# Reading the interface between a minibinder and a phosphohistidine phosphatase

A proline sits at the centre of this binding site, offering its small nonpolar ring amid polar and charged neighbours. It belongs to the target, a phosphohistidine phosphatase from Rhodobacterales, and facing it is a helical minibinder of 66 residues.

Target sequence: MTCTLILMRHAKSDWNHEDLSDHDRPLNPRGRDGSTAMGNWLRARGHVPDAALVSSAARTTETFQRLGFDVPVQFTTDLYLKSSDVMIGVLRKATAPTVLLVGHNPGIGDMAWRLCATQPAHPRYADYPTCATLVVRFNVDSWTKVGGHSGQPLDFAVPGDVM

Starting binder: KLPTAEELIEKFRKLLAKGKEEAMKGVDEYLEEADKLRKKMSPEEIREWYEIMREVLRWVEKNLPG

Modelled complex:
Amino acid sequence: MTCTLILMRHAKSDWNHEDLSDHDRPLNPRGRDGSTAMGNWLRARGHVPDAALVSSAARTTETFQRLGFDVPVQFTTDLYLKSSDVMIGVLRKATAPTVLLVGHNPGIGDMAWRLCATQPAHPRYADYPTCATLVVRFNVDSWTKVGGHSGQPLDFAVPGDVM
Amino acid sequence: KLPTAEELIEKFRKLLAKGKEEAMKGVDEYLEEADKLRKKMSPEEIREWYEIMREVLRWVEKNLPG
Repeated sequence: MTCTLILMRHAKSDWNHEDLSDHDRPLNPRGRDGSTAMGNWLRARGHVPDAALVSSAARTTETFQRLGFDVPVQFTTDLYLKSSDVMIGVLRKATAPTVLLVGHNPGIGDMAWRLCATQPAHPRYADYPTCATLVVRFNVDSWTKVGGHSGQPLDFAVPGDVM
Repeated sequence: KLPTAEELIEKFRKLLAKGKEEAMKGVDEYLEEADKLRKKMSPEEIREWYEIMREVLRWVEKNLPG
């Protein structure tokens, strides 16, 4: 068994809701369209998760929902505005072969850098914009064995690539 | 220039004195502004920024639990 991570930053959110907490701030229309497009891209490329780990925030939850995967999902505050240390810890508890993780910068972008053995050359990889998605494979038989700088990037895209 | 971790932590500490909600909004607003700045940064500057933010978020985790 290998372990494959699909690592996604939530889609573009709406700042016009001053009455809402940050946790509850929703996607904007562009973010909703981007989420749908990235779900279609993942399916077209054959990157289908077996399970998902999603930050509890409204924007990450809605991003996941609009991807359109019918898989077991855990929503957790342990992915909400957390460091890559905490997020990698959450990942290491997974048991499915292919895991989708939807979270926030800077944790997401930092996590991508820390986990990849080589860094994708894509011009938007370093800044990891909203809905940026990395697919990375680890040659290990358990998520508990995922080490730093050990993953082989298989794919990377942003909504602008696929819309 | 990139702010230091200490500078960002001090900014967020002052917001925390006003309440957890203000501190969390301040963190996310900074992150949104930083998205625009990162488009103009070199890959090396972006990597430095991630290291700074790793320290900042470790602080946030200790001081804004939940």

Nothing here comes from the bench: the structures and all effects on binding are computed.

The proline is the target's P106, and the binder approaches it with helices 2 and 3. Each candidate makes one or more swaps in the template, meaning the best binder so far, and is compared with it. The starting binder is the first template.

## Around the proline

Is L31F likely to gain or lose affinity for the target? The binder's L31, on helix 2, rests against the target's P106. The candidate is predicted to lose affinity and is set aside. F31 touches the target's N105 as well as P106, but other contacts lapse, including that of binder Y50 with the proline. The larger side chain probably disturbs the fit of its neighbours.

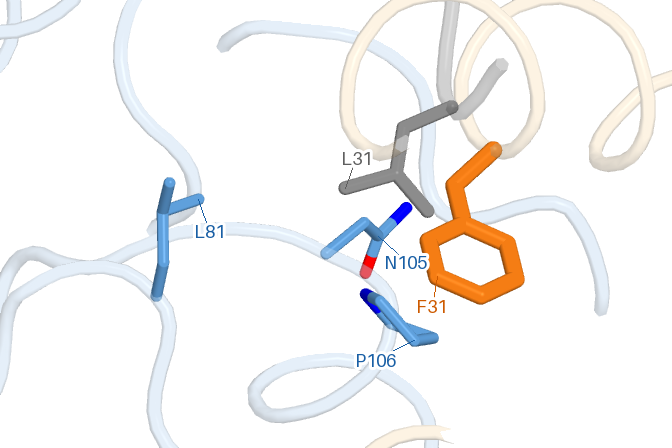
L31F beside target L81, N105 and P106, with the old side chain in gray, the new one in orange and target residues in blue. The close-ups each come from a single predicted structure, whose polar contacts are dashed; the discussion ignores those that don't recur across predictions.

What do R38M and L57P do to binding? The binder's R38, on helix 2, hydrogen-bonds to the backbone of target D127, while L57, on helix 3, lies against target S83 and P106. Together the swaps greatly impair predicted binding. M38 still touches D127 but has no hydrogen bond, and P57 adds target K82 to the leucine's contacts. A proline within helix 3 probably distorts it, though this candidate cannot separate the two effects.

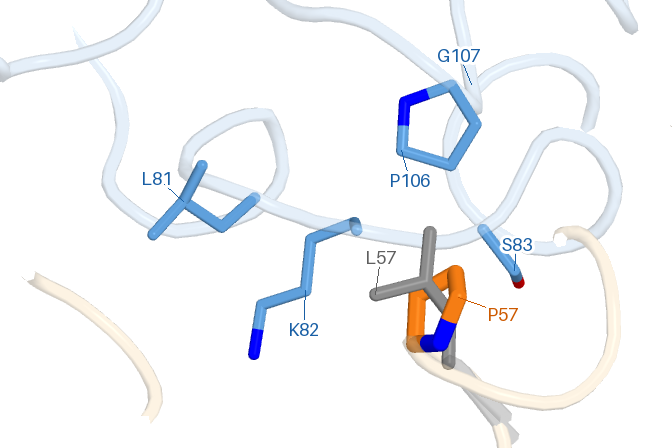
L57P with target L81, K82, S83, P106 and G107.

Would K25R with L57E help or hinder the binder's hold on the target? The binder's K25, on helix 2, only grazes target E18 and D22, whereas L57 sits on target S83 and P106. Predicted binding is far worse, and the candidate has no reliable placement on the target. Burying a charge beside the proline is a plausible cause, but K25R may contribute.

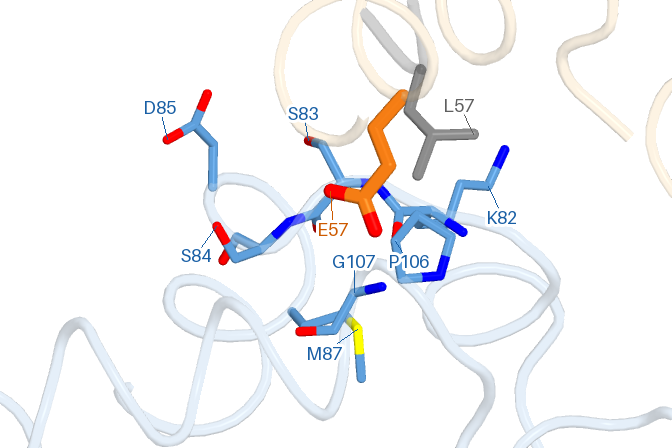
L57E laid onto the template's pose, with target K82, S83, S84, D85, M87, P106 and G107.

Is there reason to worry about Y50K with M53Q? The binder's Y50 and M53, on helix 3, both touch the target's P106, and Y50 also meets target G109 and D110 and hydrogen-bonds to the backbone of target A126. Yes, binding is predicted to worsen sharply. No dependable complex emerges from which to read new contacts. The pair probably strips nonpolar cover from the proline, and the template keeps Y50 and M53.

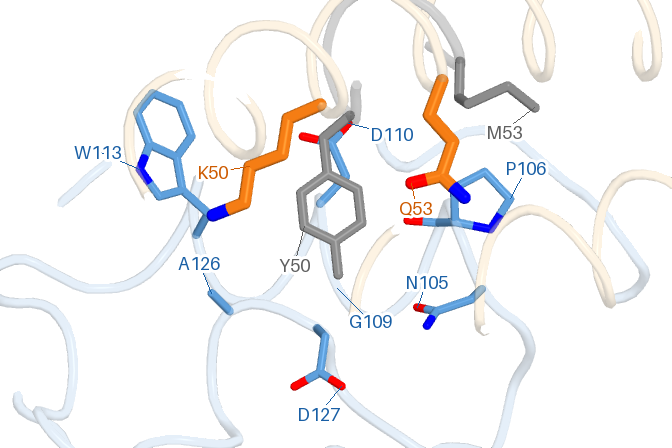
Y50K and M53Q laid onto the template's pose, with target N105, P106, G109, D110, W113, A126 and D127.

## The charged rim

How does R38K affect recognition of the target? The binder's R38 touches target D127 and bonds to its backbone, close to the like charge of target R9. Predicted recognition looks essentially the same, so R38 stays. Lysine reproduces each of these relationships, as might be expected of another long, positive hydrogen-bond donor.

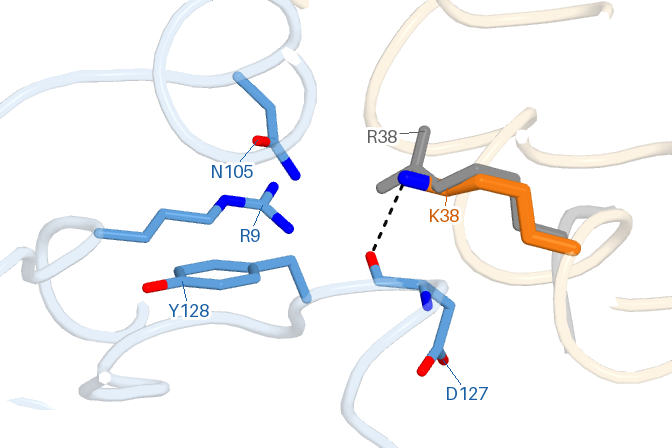
R38K with target R9, N105, D127 and Y128.

Does R54Y tighten or loosen the modelled complex? The binder's R54, on helix 3, forms a salt bridge with target D110 but lies near the positive target R114. The modelled complex is about as tight as before, and the swap is not kept. Y54 touches target S83, D85 and R114 and hydrogen-bonds to D85, which loses its salt bridge with binder R58. New contacts and reduced repulsion may roughly repay the lost bridges.

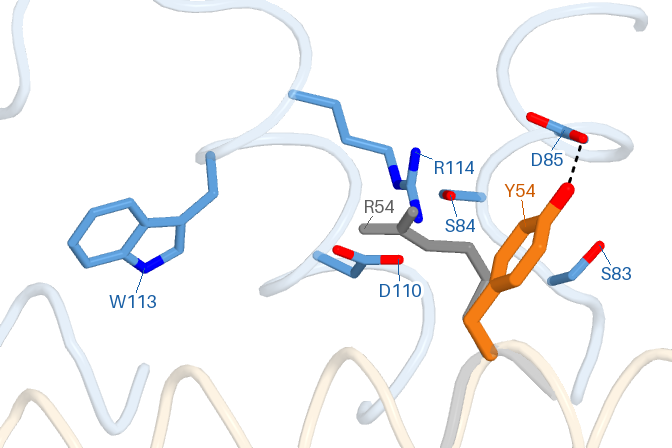
R54Y with target S83, S84, D85, D110, W113 and R114.

Is a candidate carrying E21K and E22V likely to gain or lose affinity? Early in helix 2, the binder's E21 touches target S21, while its E22 has no lasting partner on the target. A gain is predicted, and both swaps enter the template. Neither new residue holds a steady contact, although binder R38 now touches target N105. Removing negative charge near the target's E18 and D22 might help, but the contacts offer no clear explanation, and neither swap can be credited alone.

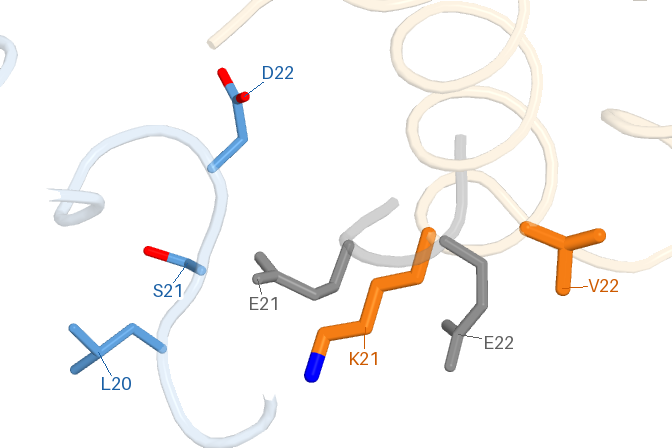
E21K and E22V with target L20, S21 and D22.

## Along the face of helix 2

What does L31F do to binding in this new template? The binder's L31 still leans on the target's P106. The swap impairs predicted binding and is dropped. F31 keeps the proline contact, and binder D28 gains salt bridges with target R25 and R59, while binder R38 leaves target N105. The added bridges apparently do not compensate for a ring that may fit less well than leucine.

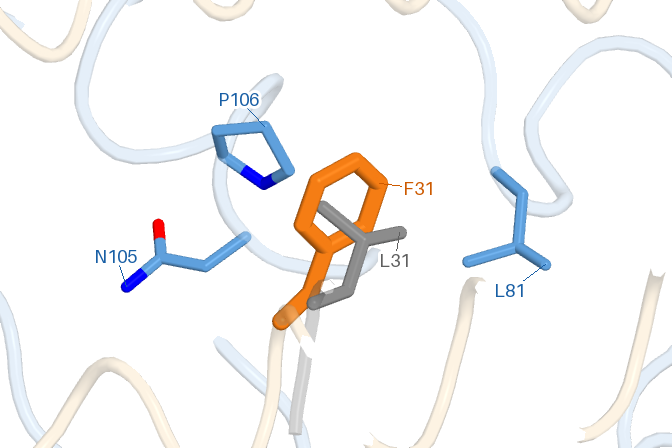
L31F with target L81, N105 and P106.

Would the binder grip its target more or less firmly with E32K? In the template, the binder's E32 lies against the target's W15. The predicted grip is firmer, and K32 is carried forward. Lysine touches the same tryptophan, and farther away binder E61 gains a contact with target S83. The local contacts do not explain the gain, which could come from adding a positive charge or simply from removing a negative one.

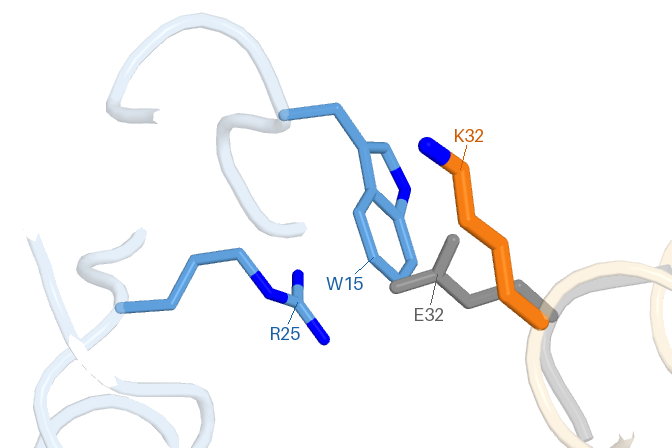
E32K with target W15 and R25.

Should L31K with I46V raise concern about binding? The binder's L31 now touches target L81 and P106, and its I46, on helix 3, covers target A126 and D127. Yes, predicted binding falls steeply. K31 merely brushes L81, V46 reaches only A126, and the salt bridge from binder D35 to target R9 disappears. Both swaps reduce nonpolar contact, so either or both could be responsible.

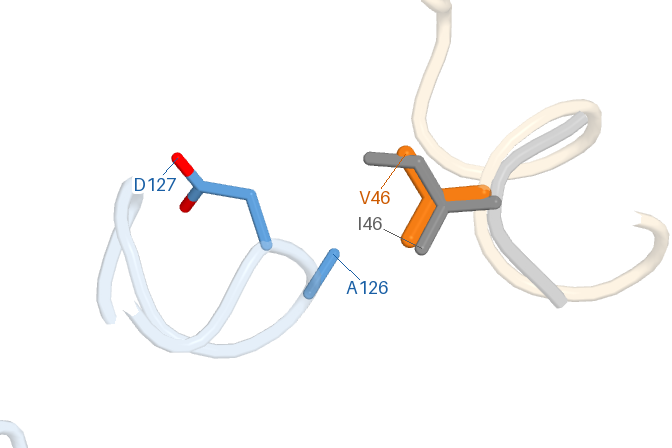
I46V with target A126 and D127.

What happens to recognition with D35Q and L57Q? The binder's D35 pairs with target R9, and its L57 rests on target S83 and P106. Recognition suffers badly in the prediction, and the binder sits in a different orientation. Q35 touches target A126 and bonds to the backbone of G109, while Q57 bonds to the target backbone at L81 and G107. These hydrogen bonds seem a poor exchange for a salt bridge and a well-seated leucine.

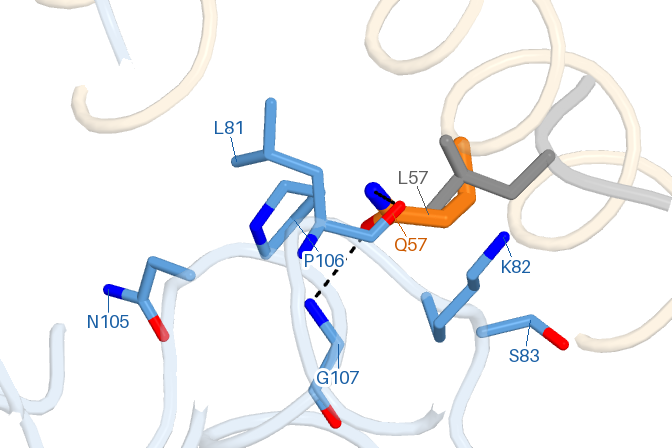
L57Q with target L81, K82, S83, N105, P106 and G107.

With K32 now beside it, does L31F tighten or loosen the complex? The binder's L31 spans target L81 and P106. The modelled complex loosens, so leucine stays. F31 touches the proline but not L81. Phenylalanine has now fared worse in three templates, which suggests that its shape is the difficulty.

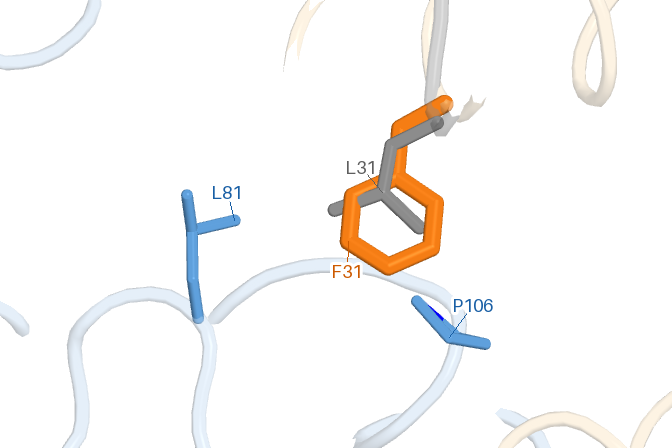
L31F with target L81 and P106.

Is affinity likely to rise or fall with K32R and D35L? The binder's K32 lies on target W15, and its D35 bridges to target R9. Affinity is expected to fall a long way. The binder shifts, leaving R32 skimming target A121, H122 and A126 and placing L35 against target W113. The binder also moves in the candidate with D35Q, hinting that the D35 salt bridge sets the alignment, though neither candidate changes D35 alone.

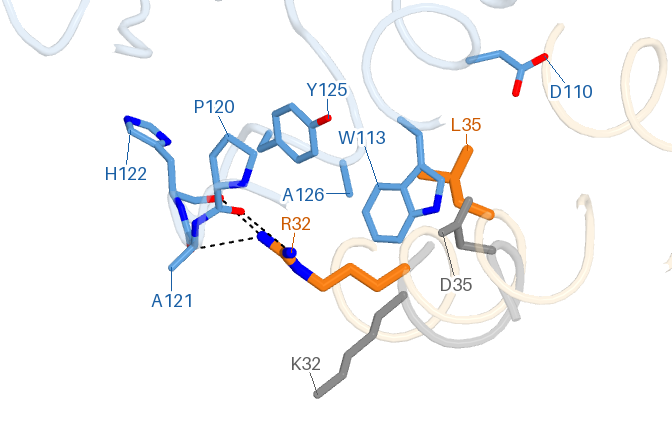
K32R and D35L, with the old binder laid onto the new pose, beside target D110, W113, P120, A121, H122, Y125 and A126.

What does K32A do to binding? The long side chain of the binder's K32 meets the target's W15. Predicted binding is about unchanged, and the template keeps lysine. Alanine still touches the tryptophan despite being short and neutral. The earlier benefit of E32K therefore probably owes more to losing glutamate than to gaining a positive charge.

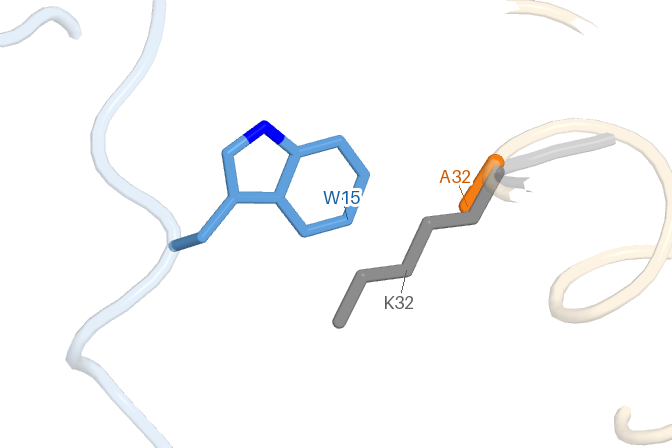
K32A with target W15.

## The proline's flank and the helix behind the interface

Would W49F leave the binder better or worse at holding its target? The binder's W49, on helix 3, is part of the cluster around target P106. The prediction is neither better nor worse, so W49 remains. F49 also reaches the proline, suggesting that a smaller aromatic ring is enough here.

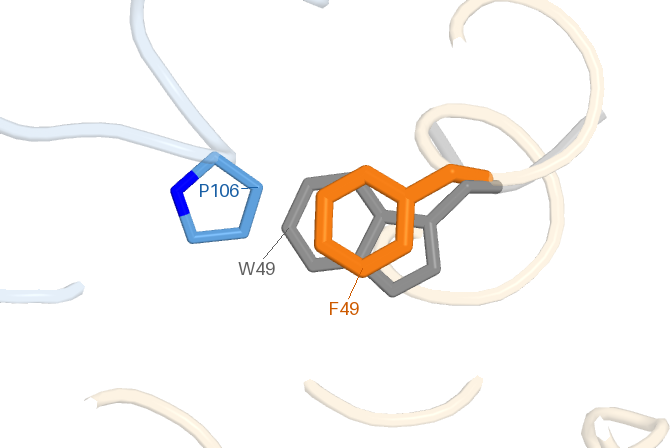
W49F with target P106.

Is A17G a threat to binding? The binder's A17 is on helix 1 and makes no regular contact with the target. No, the swap seems to leave predicted binding alone, and it is not adopted. G17 is likewise out of contact. Glycine tends to destabilise helices, but no such cost is evident in this comparison.

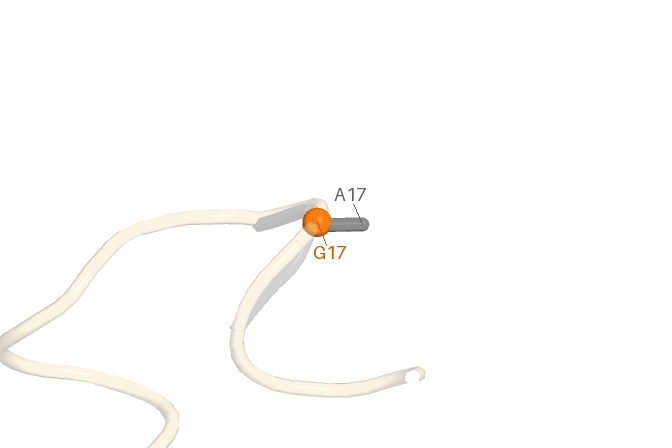
A17G, with no target residue near enough to be drawn.

## Opposite the target's D22 and D127

How does D28L change recognition of the target? The binder's D28, on helix 2, sits close to another negative side chain, the target's D22. Predicted recognition improves, and L28 joins the template. Leucine settles against D22, although binder R38 loses touch with target N105. The likely benefit is that an uncharged side chain can occupy this space without repulsion.

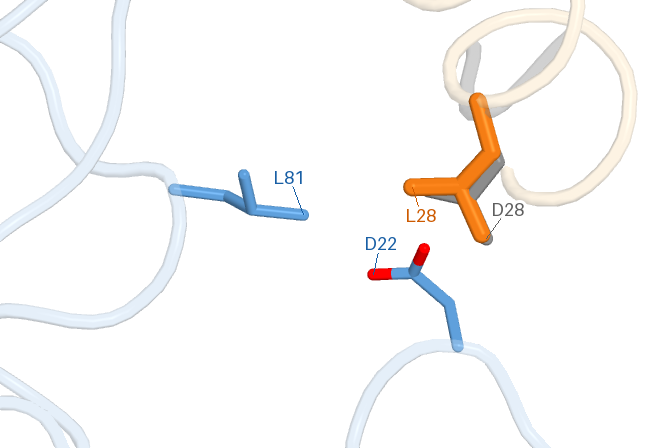
D28L with target D22 and L81.

Does R38Y make the modelled complex tighter or looser? The binder's R38 donates a hydrogen bond to the backbone of target D127, near target R9. The modelled complex becomes much looser. Y38 lies against D127 without that bond, and removing the charge near R9 does not rescue it. A bulky, rigid ring may fit poorly where flexible arginine and lysine are accommodated.

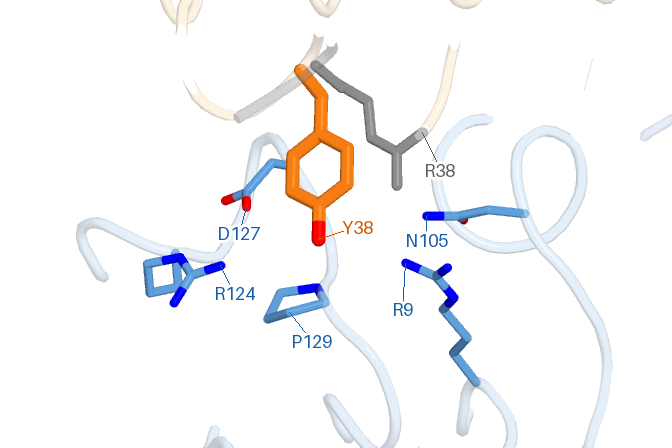
R38Y with target R9, N105, R124, D127 and P129.

Is a candidate with K32N and R38N likely to gain or lose affinity? The binder's K32 touches target W15, and its R38 bonds to the backbone of target D127. Predicted affinity roughly holds, and the template stands. N32 stays on W15, N38 hardly reaches D127, and binder P43 picks up a contact with target A126. Unless the other changes compensate, the hydrogen bond at position 38 is dispensable, which points to bulk as tyrosine's problem.

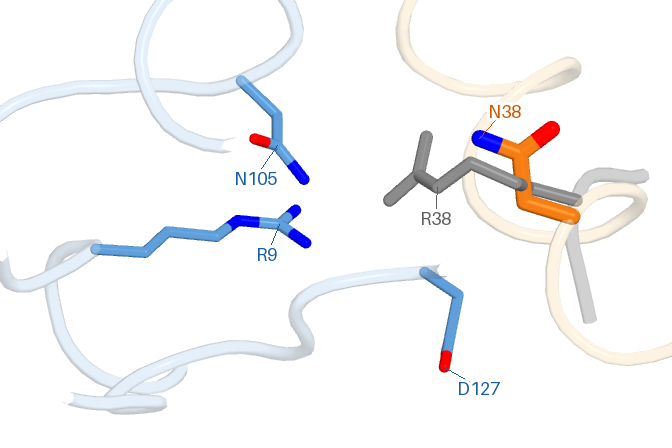
R38N with target R9, N105 and D127.

## The interface as a whole

The best design carries E21K, E22V, D28L and E32K, and it is predicted to bind far better than the starting binder.

Its sequence: KLPTAEELIEKFRKLLAKGKKVAMKGVLEYLKEADKLRKKMSPEEIREWYEIMREVLRWVEKNLPG

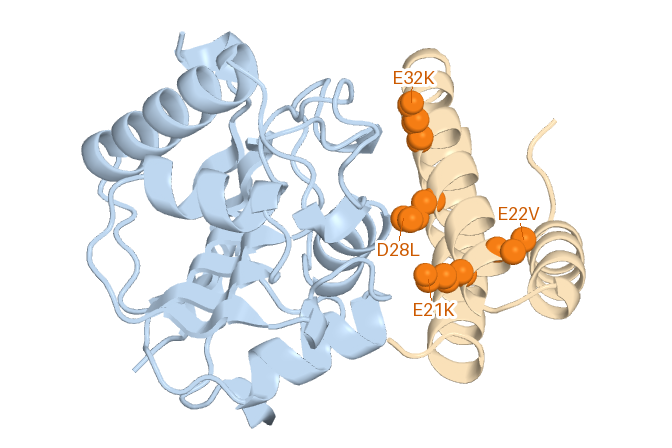
The whole final complex, with the target in pale blue, the binder in pale orange and the side chains that differ from the start as orange spheres.

What does this target want from a binder? The predictions favor a nonpolar cradle for its P106, built from the binder's L31, W49, Y50, M53 and L57, with I46 covering target A126 and D127 alongside. Leucine is preferred to phenylalanine at position 31, while either tryptophan or phenylalanine serves at 49. Every candidate that puts a charge, a glutamine or a proline into this cradle fares far worse, although each carries two swaps.

Around the cradle, the favored design keeps salt bridges from binder D35, R54 and R58 to target R9, D110 and D85 respectively, along with hydrogen bonds from binder E61 to target S83. The aspartate at 35 looks worth preserving, whereas position 54 also accepts tyrosine. Position 38 tolerates arginine, lysine or, alongside K32N, asparagine, but tyrosine there is best avoided.

Toward the target's W15 and D22, the predictions favor a less acidic helix 2: leucine at 28, lysine or a small neutral residue in place of glutamate at 32, and lysine and valine together at 21 and 22.